Designing a nanobody against a Bacteroidales nucleotidyl transferase domain protein

A tyrosine stands among leucines, valines and charged side chains at a largely helical site on the target, a polymerase nucleotidyl transferase domain-containing protein from Bacteroidales. Every structure and binding outcome here comes from prediction, with nothing measured.

Target sequence, possibly one domain of the protein: MRRPDIIRKIAETMHHIAPTAKTVLYGSEARGEARPDSDIDLLILLEDSEQPFEERELEIVRQLYKVELDSGVIISPHIVLRCLWEKVSTPFSINIQKEGITL

Starting nanobody: EVQLVESGGGLVQAGGSLRLSCAASGSISSTAFVGWYRQAPGKQRVVVASIKGDGRTKYSNSVKGRFTISRDNAKNTVYLQMNSLKPEDTAVYYCWLQEGKDGEYWGQGTQVTVSS

A model of the two together, with the target as the first chain:
């Protein structure tokens, strides 16, 4: 992990706005290979809710964009329902299981 | 304070197209996060499309492939191109804008009606 201050701020933001969500860091930052201008890649798993998924997704994107603007680093969230994520086994999902860091 | 005014709504037959515009009264910051919501009769207001300052876009599943959001910062205007319109797209469409850490602004809405 090359940029722990930004990662800490992301974790704090997610715990505040979506305390039941699971946030997993992956990609170059999780591998310890990030450059200063590398994106921060996040998998965000949401629990089911009566609130529409797209509204919940947008709120997360809006709040993480504030962190992105403060830090100068692009934050790339991939937001899905946990129940749907658990049904897939792709090279992508397998790689996250191996290298992902839960925040 | 920023005021947002939507235009371009109207009545159109299914399969048709409309282009909505959202004009801002002041400058839209190059970092502003801007988007479109819609509210169908008797339903909650829901997000349709959004665009970040660097041009990254996001669409609801119901409109993906049919709608395109864009922005022209020089004209302080955000657009929603709506193609292949369906009766279920009938709604009041609202522009919204998030300016940095503060400032959140909403337009008054423009009606889109799609007849079968």
């Amino acid at each position: 992990m090359r940029r722990p201050d930004i990662i800490r701020k992301i974790a704090e933001t997610m715990h505040h706005i979506a305390p039941t969500a699971k946030t997993v860091l992956y990609g170059s930052e999780a591998r310890g290979e990030a450059r200063p201008d590398s994106d921060i890649d996040l998998l965000i798993l949401l629990e089911d809710s009566e609130q529409p998924f797209e509204e919940r997704e947008l709120e997360i994107v809006r709040q993480l964009y504030k962190v992105e603007l403060d830090s100068g680093v692009i934050i790339s969230p991939h937001i899905v329902l946990r129940c749907l994520w658990e049904k897939v086994s792709t090279p992508f999902s397998i790689n996250i299981q191996k290298e992902g860091i839960t925040l | 304070e920023v005021q947002l005014v939507e235009s371009g709504g109207g009545l159109v037959q299914a399969g048709g197209s409309l282009r909505l515009s959202c004009a801002a009264s002041g400058s839209i910051s190059s970092t502003a996060f801007v988007g479109w919501y819609r509210q169908a009769p008797g339903k909650q207001r829901v997000v349709v499309a959004s665009i970040k300052g660097d041009g990254r876009t996001k669409y609801s599943n119901s409109v993906k492939g049919r709608f395109t959001i864009s922005r022209d910062n020089a004209k302080n205007t955000v657009y929603l191109q709506m193609n292949s319109l369906k009766p279920e797209d009938t709604a009041v469409y609202y522009c919204w804008l998030q300016e940095g850490k503060d400032g959140e602004y909403w337009g008054q809405g423009t009606q889109v009606t799609v007849s079968s």

Numbering runs sequentially along each chain, without an antibody scheme. That tyrosine is target Y65, and binder F33 starts out lying against it. All changes are in the binder. Each mutant is made from, and compared with, the best design so far, called the template.

1. Problem: Is the combination T31S, R56F and K58E bad news for predicted binding? Solution: Yes, it suffers greatly, and no reliable pose emerges. In the template, T31 in CDR1 touches target Y65 and L69, while R56 and K58 in CDR2 form salt bridges with target E68 and E57. Removing one positive charge and reversing another plausibly suits these glutamates poorly, though no change is tested separately here.

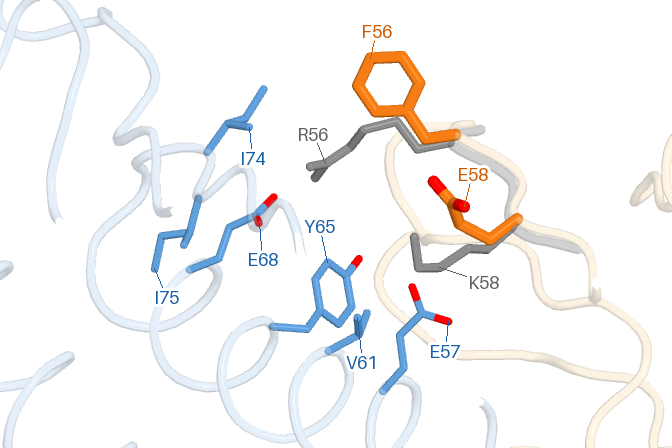
R56F and K58E, laid onto the template's pose near target E57 and E68, with old side chains gray, new ones orange and target residues blue. Here and below, any dashes link polar atoms that lie close in one sampled model; only those that persist from model to model count as bonds in the text.

2. Problem: Does the F33Y mutant gain or lose predicted affinity? Solution: It loses affinity. F33 in CDR1 rests against target L58, V61, R62 and Y65, whereas the tyrosine version cannot be placed with confidence. The added hydroxyl may be hard to accommodate on this largely nonpolar patch.

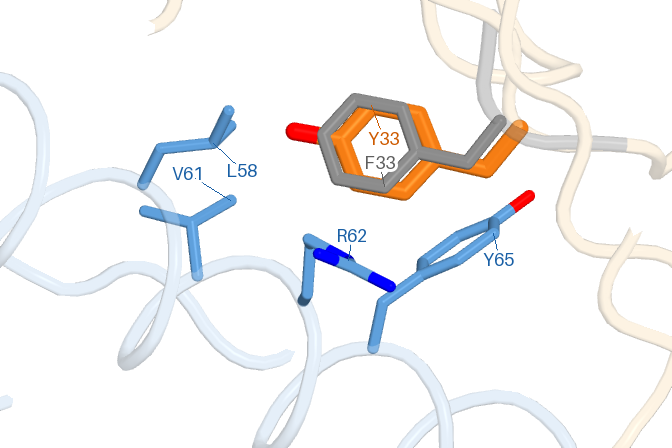
F33Y with target L58, V61, R62 and Y65.

3. Problem: Is binding expected to get worse or better with G100E? Solution: Most likely neither. G100 in CDR3 only grazes target K66 and L69, and the glutamate finds no lasting partner, despite the nearby lysine. The template is kept.

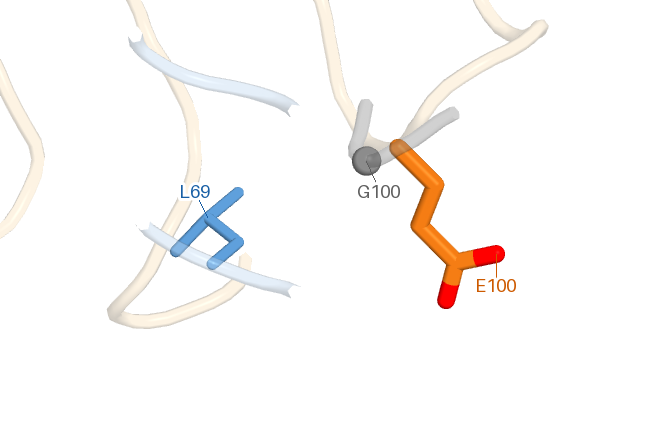
G100E beside target L69.

4. Problem: What is the predicted binding verdict on R56H? Solution: Unfavorable, with much weaker binding. The template's salt bridge from R56 to target E68 gives way to an uncertain pose. Histidine is shorter and mostly uncharged, which suggests that this arrangement needs arginine's reach or charge.

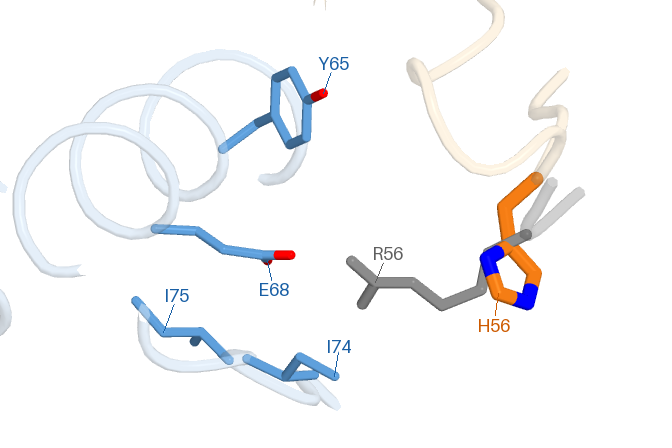
R56H with target Y65, E68, I74 and I75.

5. Problem: Do T31I, F33I and R56L together spell trouble for modelled binding? Solution: Yes, it falls sharply, leaving no dependable pose. The mutant gives up both the aromatic ring at binder position 33 and the charge that pairs with target E68. Either loss could matter, and the part played by T31I is unknown.

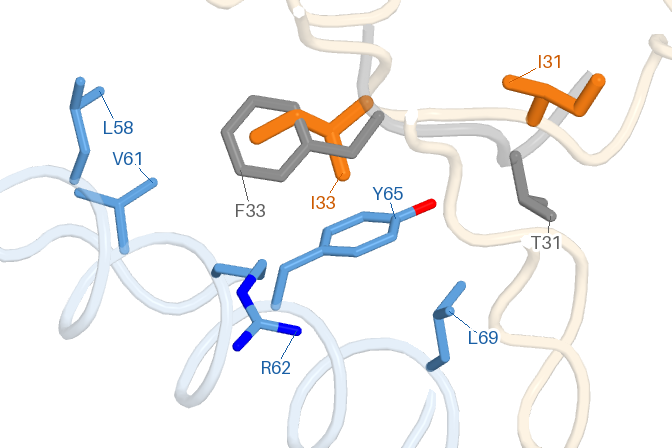
F33I and T31I with target L58, V61, R62, Y65 and L69.

6. Problem: Does predicted affinity rise or fall with K101H? Solution: It rises. K101 in CDR3 forms a salt bridge with target D70, whereas histidine hydrogen-bonds to D70 and also lies against target K66. A mostly neutral ring may fit better than a positive charge between an acid and a lysine. This mutant becomes the template.

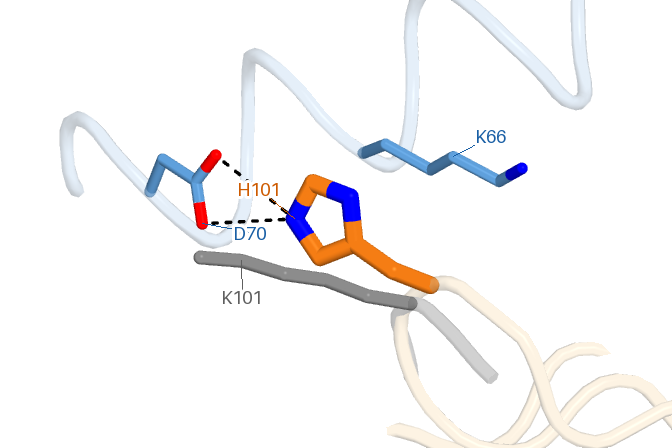
K101H with target K66 and D70.

7. Problem: Should we expect worse or better binding from F33V? Solution: Much worse, most likely. Phenylalanine spans the target patch from L58 to Y65, and with valine no convincing pose is found. The smaller side chain probably cannot fill that space in this template.

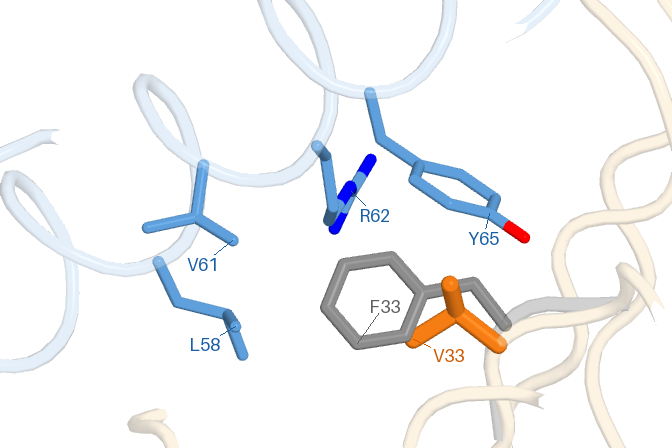
F33V with target L58, V61, R62 and Y65.

8. Problem: What is the computed verdict on T31D, F33L and H101D? Solution: Unfavorable, with weaker binding. Binder D31 keeps the threonine's contacts, but L33 retains only target R62 and Y65, letting go of L58 and V61. Binder D101 trades the histidine's contacts for a salt bridge to target K66. Elsewhere, binder R56 and K58 gain hydrogen bonds to the target backbone and Q98 settles against target R62, while K58 stops packing against target E57. The gains apparently fail to offset the losses, but blame cannot be assigned to one change.

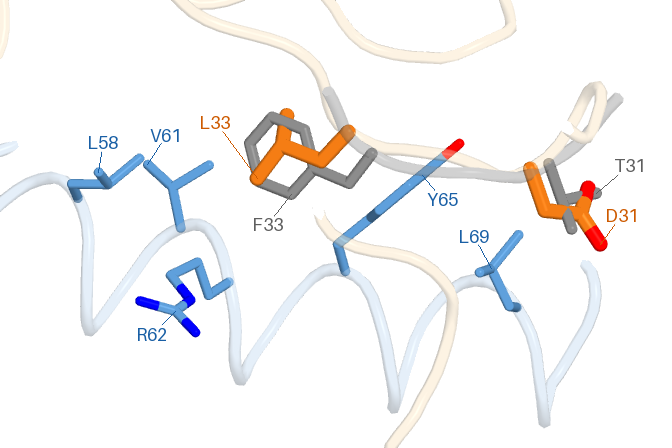
F33L and T31D with target L58, V61, R62, Y65 and L69.

9. Problem: Is T31K bad news for predicted binding? Solution: No, it is neutral news. Like threonine, lysine touches target L69 and makes a backbone hydrogen bond with target Y65. Such a bond can survive a side-chain swap, which may explain the tolerance. The template stays as it is.

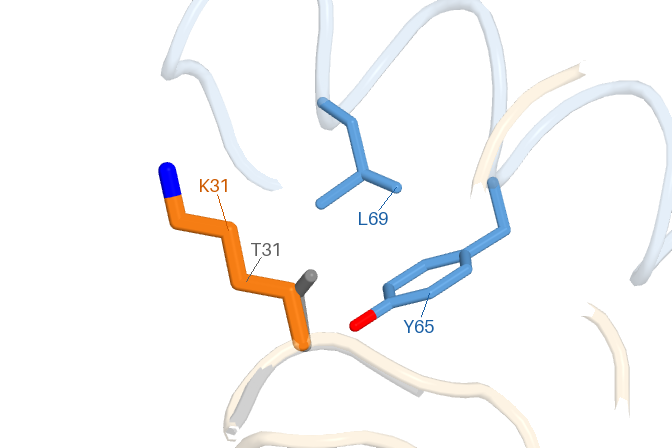
T31K with target Y65 and L69.

10. Problem: Does a mutant with F33S, K52R and R56L gain or lose modelled affinity? Solution: It loses a great deal, and its pose is unresolved. In the current template, K52 in CDR2 lies against target Y65, R56 touches target I74, and both pair with target E68. K52R preserves charge, so the lost ring and the lost R56 charge are the likelier causes.

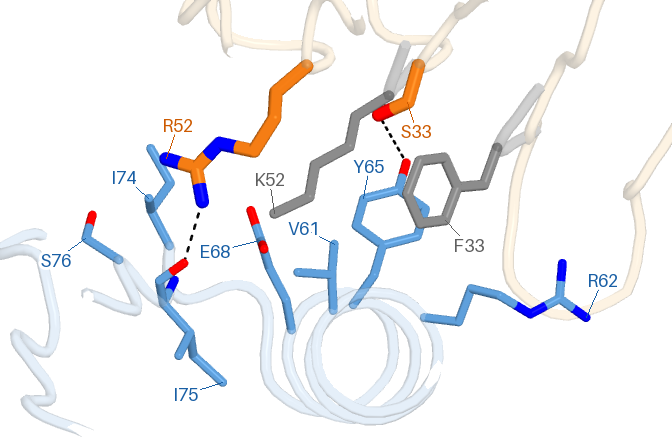
K52R and F33S with target V61, R62, Y65, E68 and I74.

11. Problem: Is binding predicted to get worse or better with F33S alone? Solution: Far worse, most likely, with no trustworthy pose. Small, polar serine offers little to the nonpolar surface that F33 covers. This change could by itself account for the previous result.

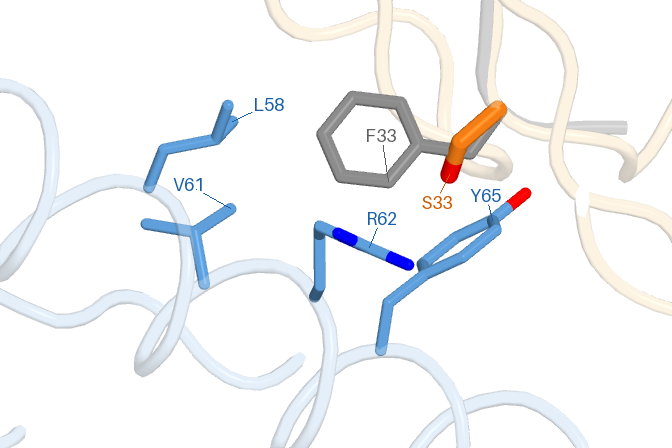
F33S, laid onto the template's pose, with target L58, V61, R62 and Y65.

12. Problem: What is the predicted verdict on T31K, F33V and Q98I? Solution: Favorable, with stronger binding. The pose shifts. In CDR3, Q98's hydrogen bond to target R62 is replaced by isoleucine packing against R62, K66 and L69. Binder V33 now meets target Y65 and L69, and K31 only brushes L69. Framework Y37 leaves target L58 to hydrogen-bond with target E59 and R62, while binder V47 loses its contact with target E54 and G53 its bond to Y65. Since F33V alone hurts and T31K alone is neutral, Q98I plausibly enables the new fit by covering L69 and the nonpolar stems of R62 and K66, but it is never tested alone. All three changes enter the template.

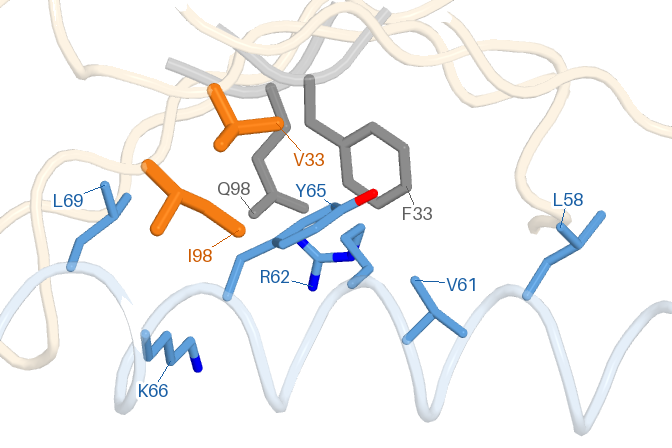
F33V and Q98I with target L58, V61, R62, Y65, K66 and L69.

13. Problem: Are K31Y, S50I and Y59V bad news for computed binding? Solution: Yes, it suffers badly, and the binder has no clear placement. Binder K31, S50 and Y59 only skim target L69, Y65 and E54, respectively, so lost contacts explain little. Crowding at position 50 or a disturbed CDR2 is possible.

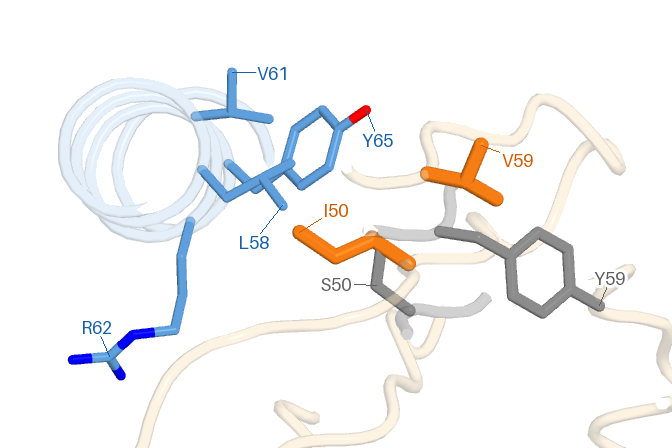
S50I and Y59V with target L58, V61, R62 and Y65.

14. Problem: Does E99Q gain or lose predicted affinity? Solution: It loses heavily, with no well-defined pose. E99 in CDR3 makes only glancing contact with target L69, so the contacts do not explain this. Its charge might help shape the loop.

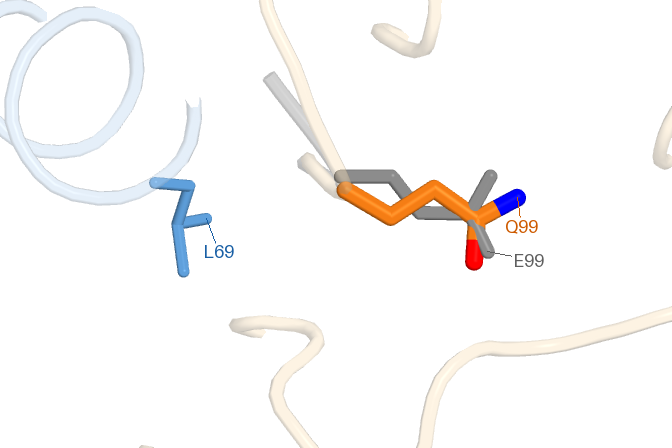
E99Q, laid onto the template's pose, near target L69.

15. Problem: Is binding expected to get worse or better with K58R? Solution: Better, most likely. In the shifted pose, binder K58 rests on target L58 and V61, and arginine keeps the same partners. Its broad, flat tip may cover them more fully, though the contacts alone do not show why it helps. K58R joins the template.

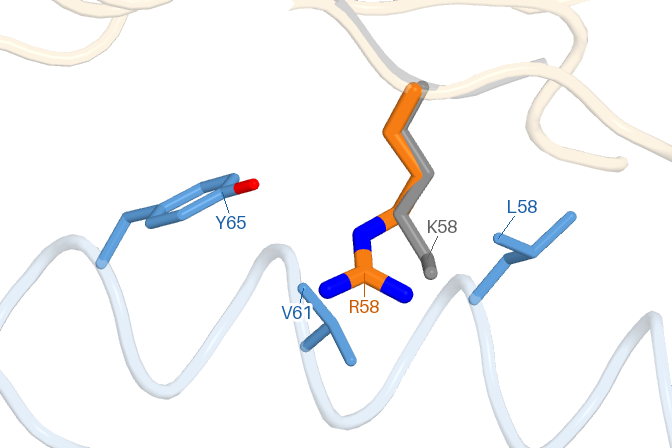
K58R with target L58, V61 and Y65.

16. Problem: What is the modelled verdict on K31I, S50V and W96Y? Solution: Unfavorable, with far weaker binding and no credible pose. W96 in CDR3 lies against target R62, and tyrosine offers that arginine a smaller ring. Binder K31 and S50 have only marginal contacts, but a branched side chain at 50 could crowd the fit. The effects cannot be separated.

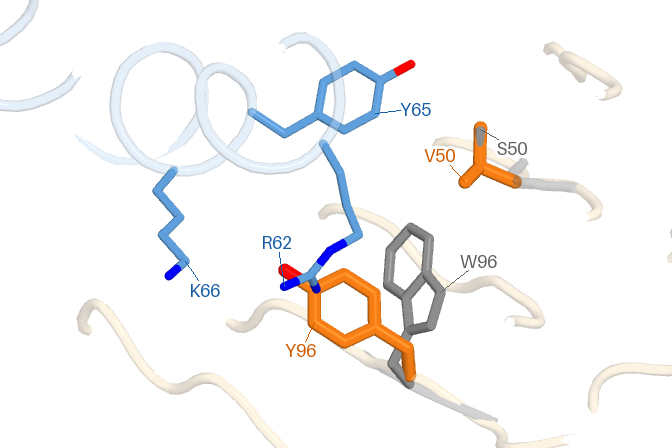
W96Y and S50V, laid onto the template's pose, with target R62, Y65 and K66.

The best design is mutant 15, which carries T31K, F33V, K58R, Q98I and K101H. It has a confidently modelled interface and is predicted to bind far better than the starting nanobody.

Its sequence: EVQLVESGGGLVQAGGSLRLSCAASGSISSKAVVGWYRQAPGKQRVVVASIKGDGRTRYSNSVKGRFTISRDNAKNTVYLQMNSLKPEDTAVYYCWLIEGHDGEYWGQGTQVTVSS

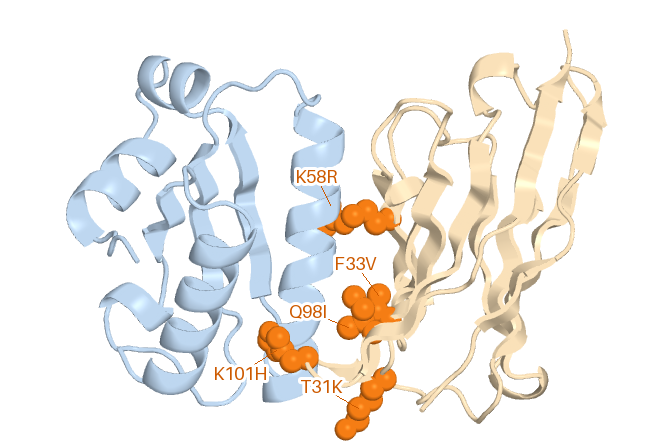
The whole final complex, with the target pale blue, the binder pale orange and side chains that differ from the start shown as orange spheres.

The predictions favor a binder that covers the target's exposed nonpolar surface and pairs with the charges around it. Target R62 is a hub, surrounded by binder Y37, W96, I98, E104 and W106, which supply aromatic rings, nonpolar packing and a negative charge. Target Y65 and L69 take compact hydrophobic side chains at binder 33 and 98, while target L58 and V61 suit arginine at binder 58, with V47 also covering L58. Around this core, histidine at binder 101 meets target K66 and D70, binder K52 pairs with target E68, and framework Q44 and N61 hydrogen-bond to target Q51 and E54.

Position 33 depends on context: the original pose favors phenylalanine, and valine is favored only alongside K31 and I98. The predictions argue against removing binder R56 in the original pose and against neutralizing binder E99 in the shifted one. More tentatively, since these changes come only in combinations, they discourage branched side chains at binder 50 and a smaller ring at 96.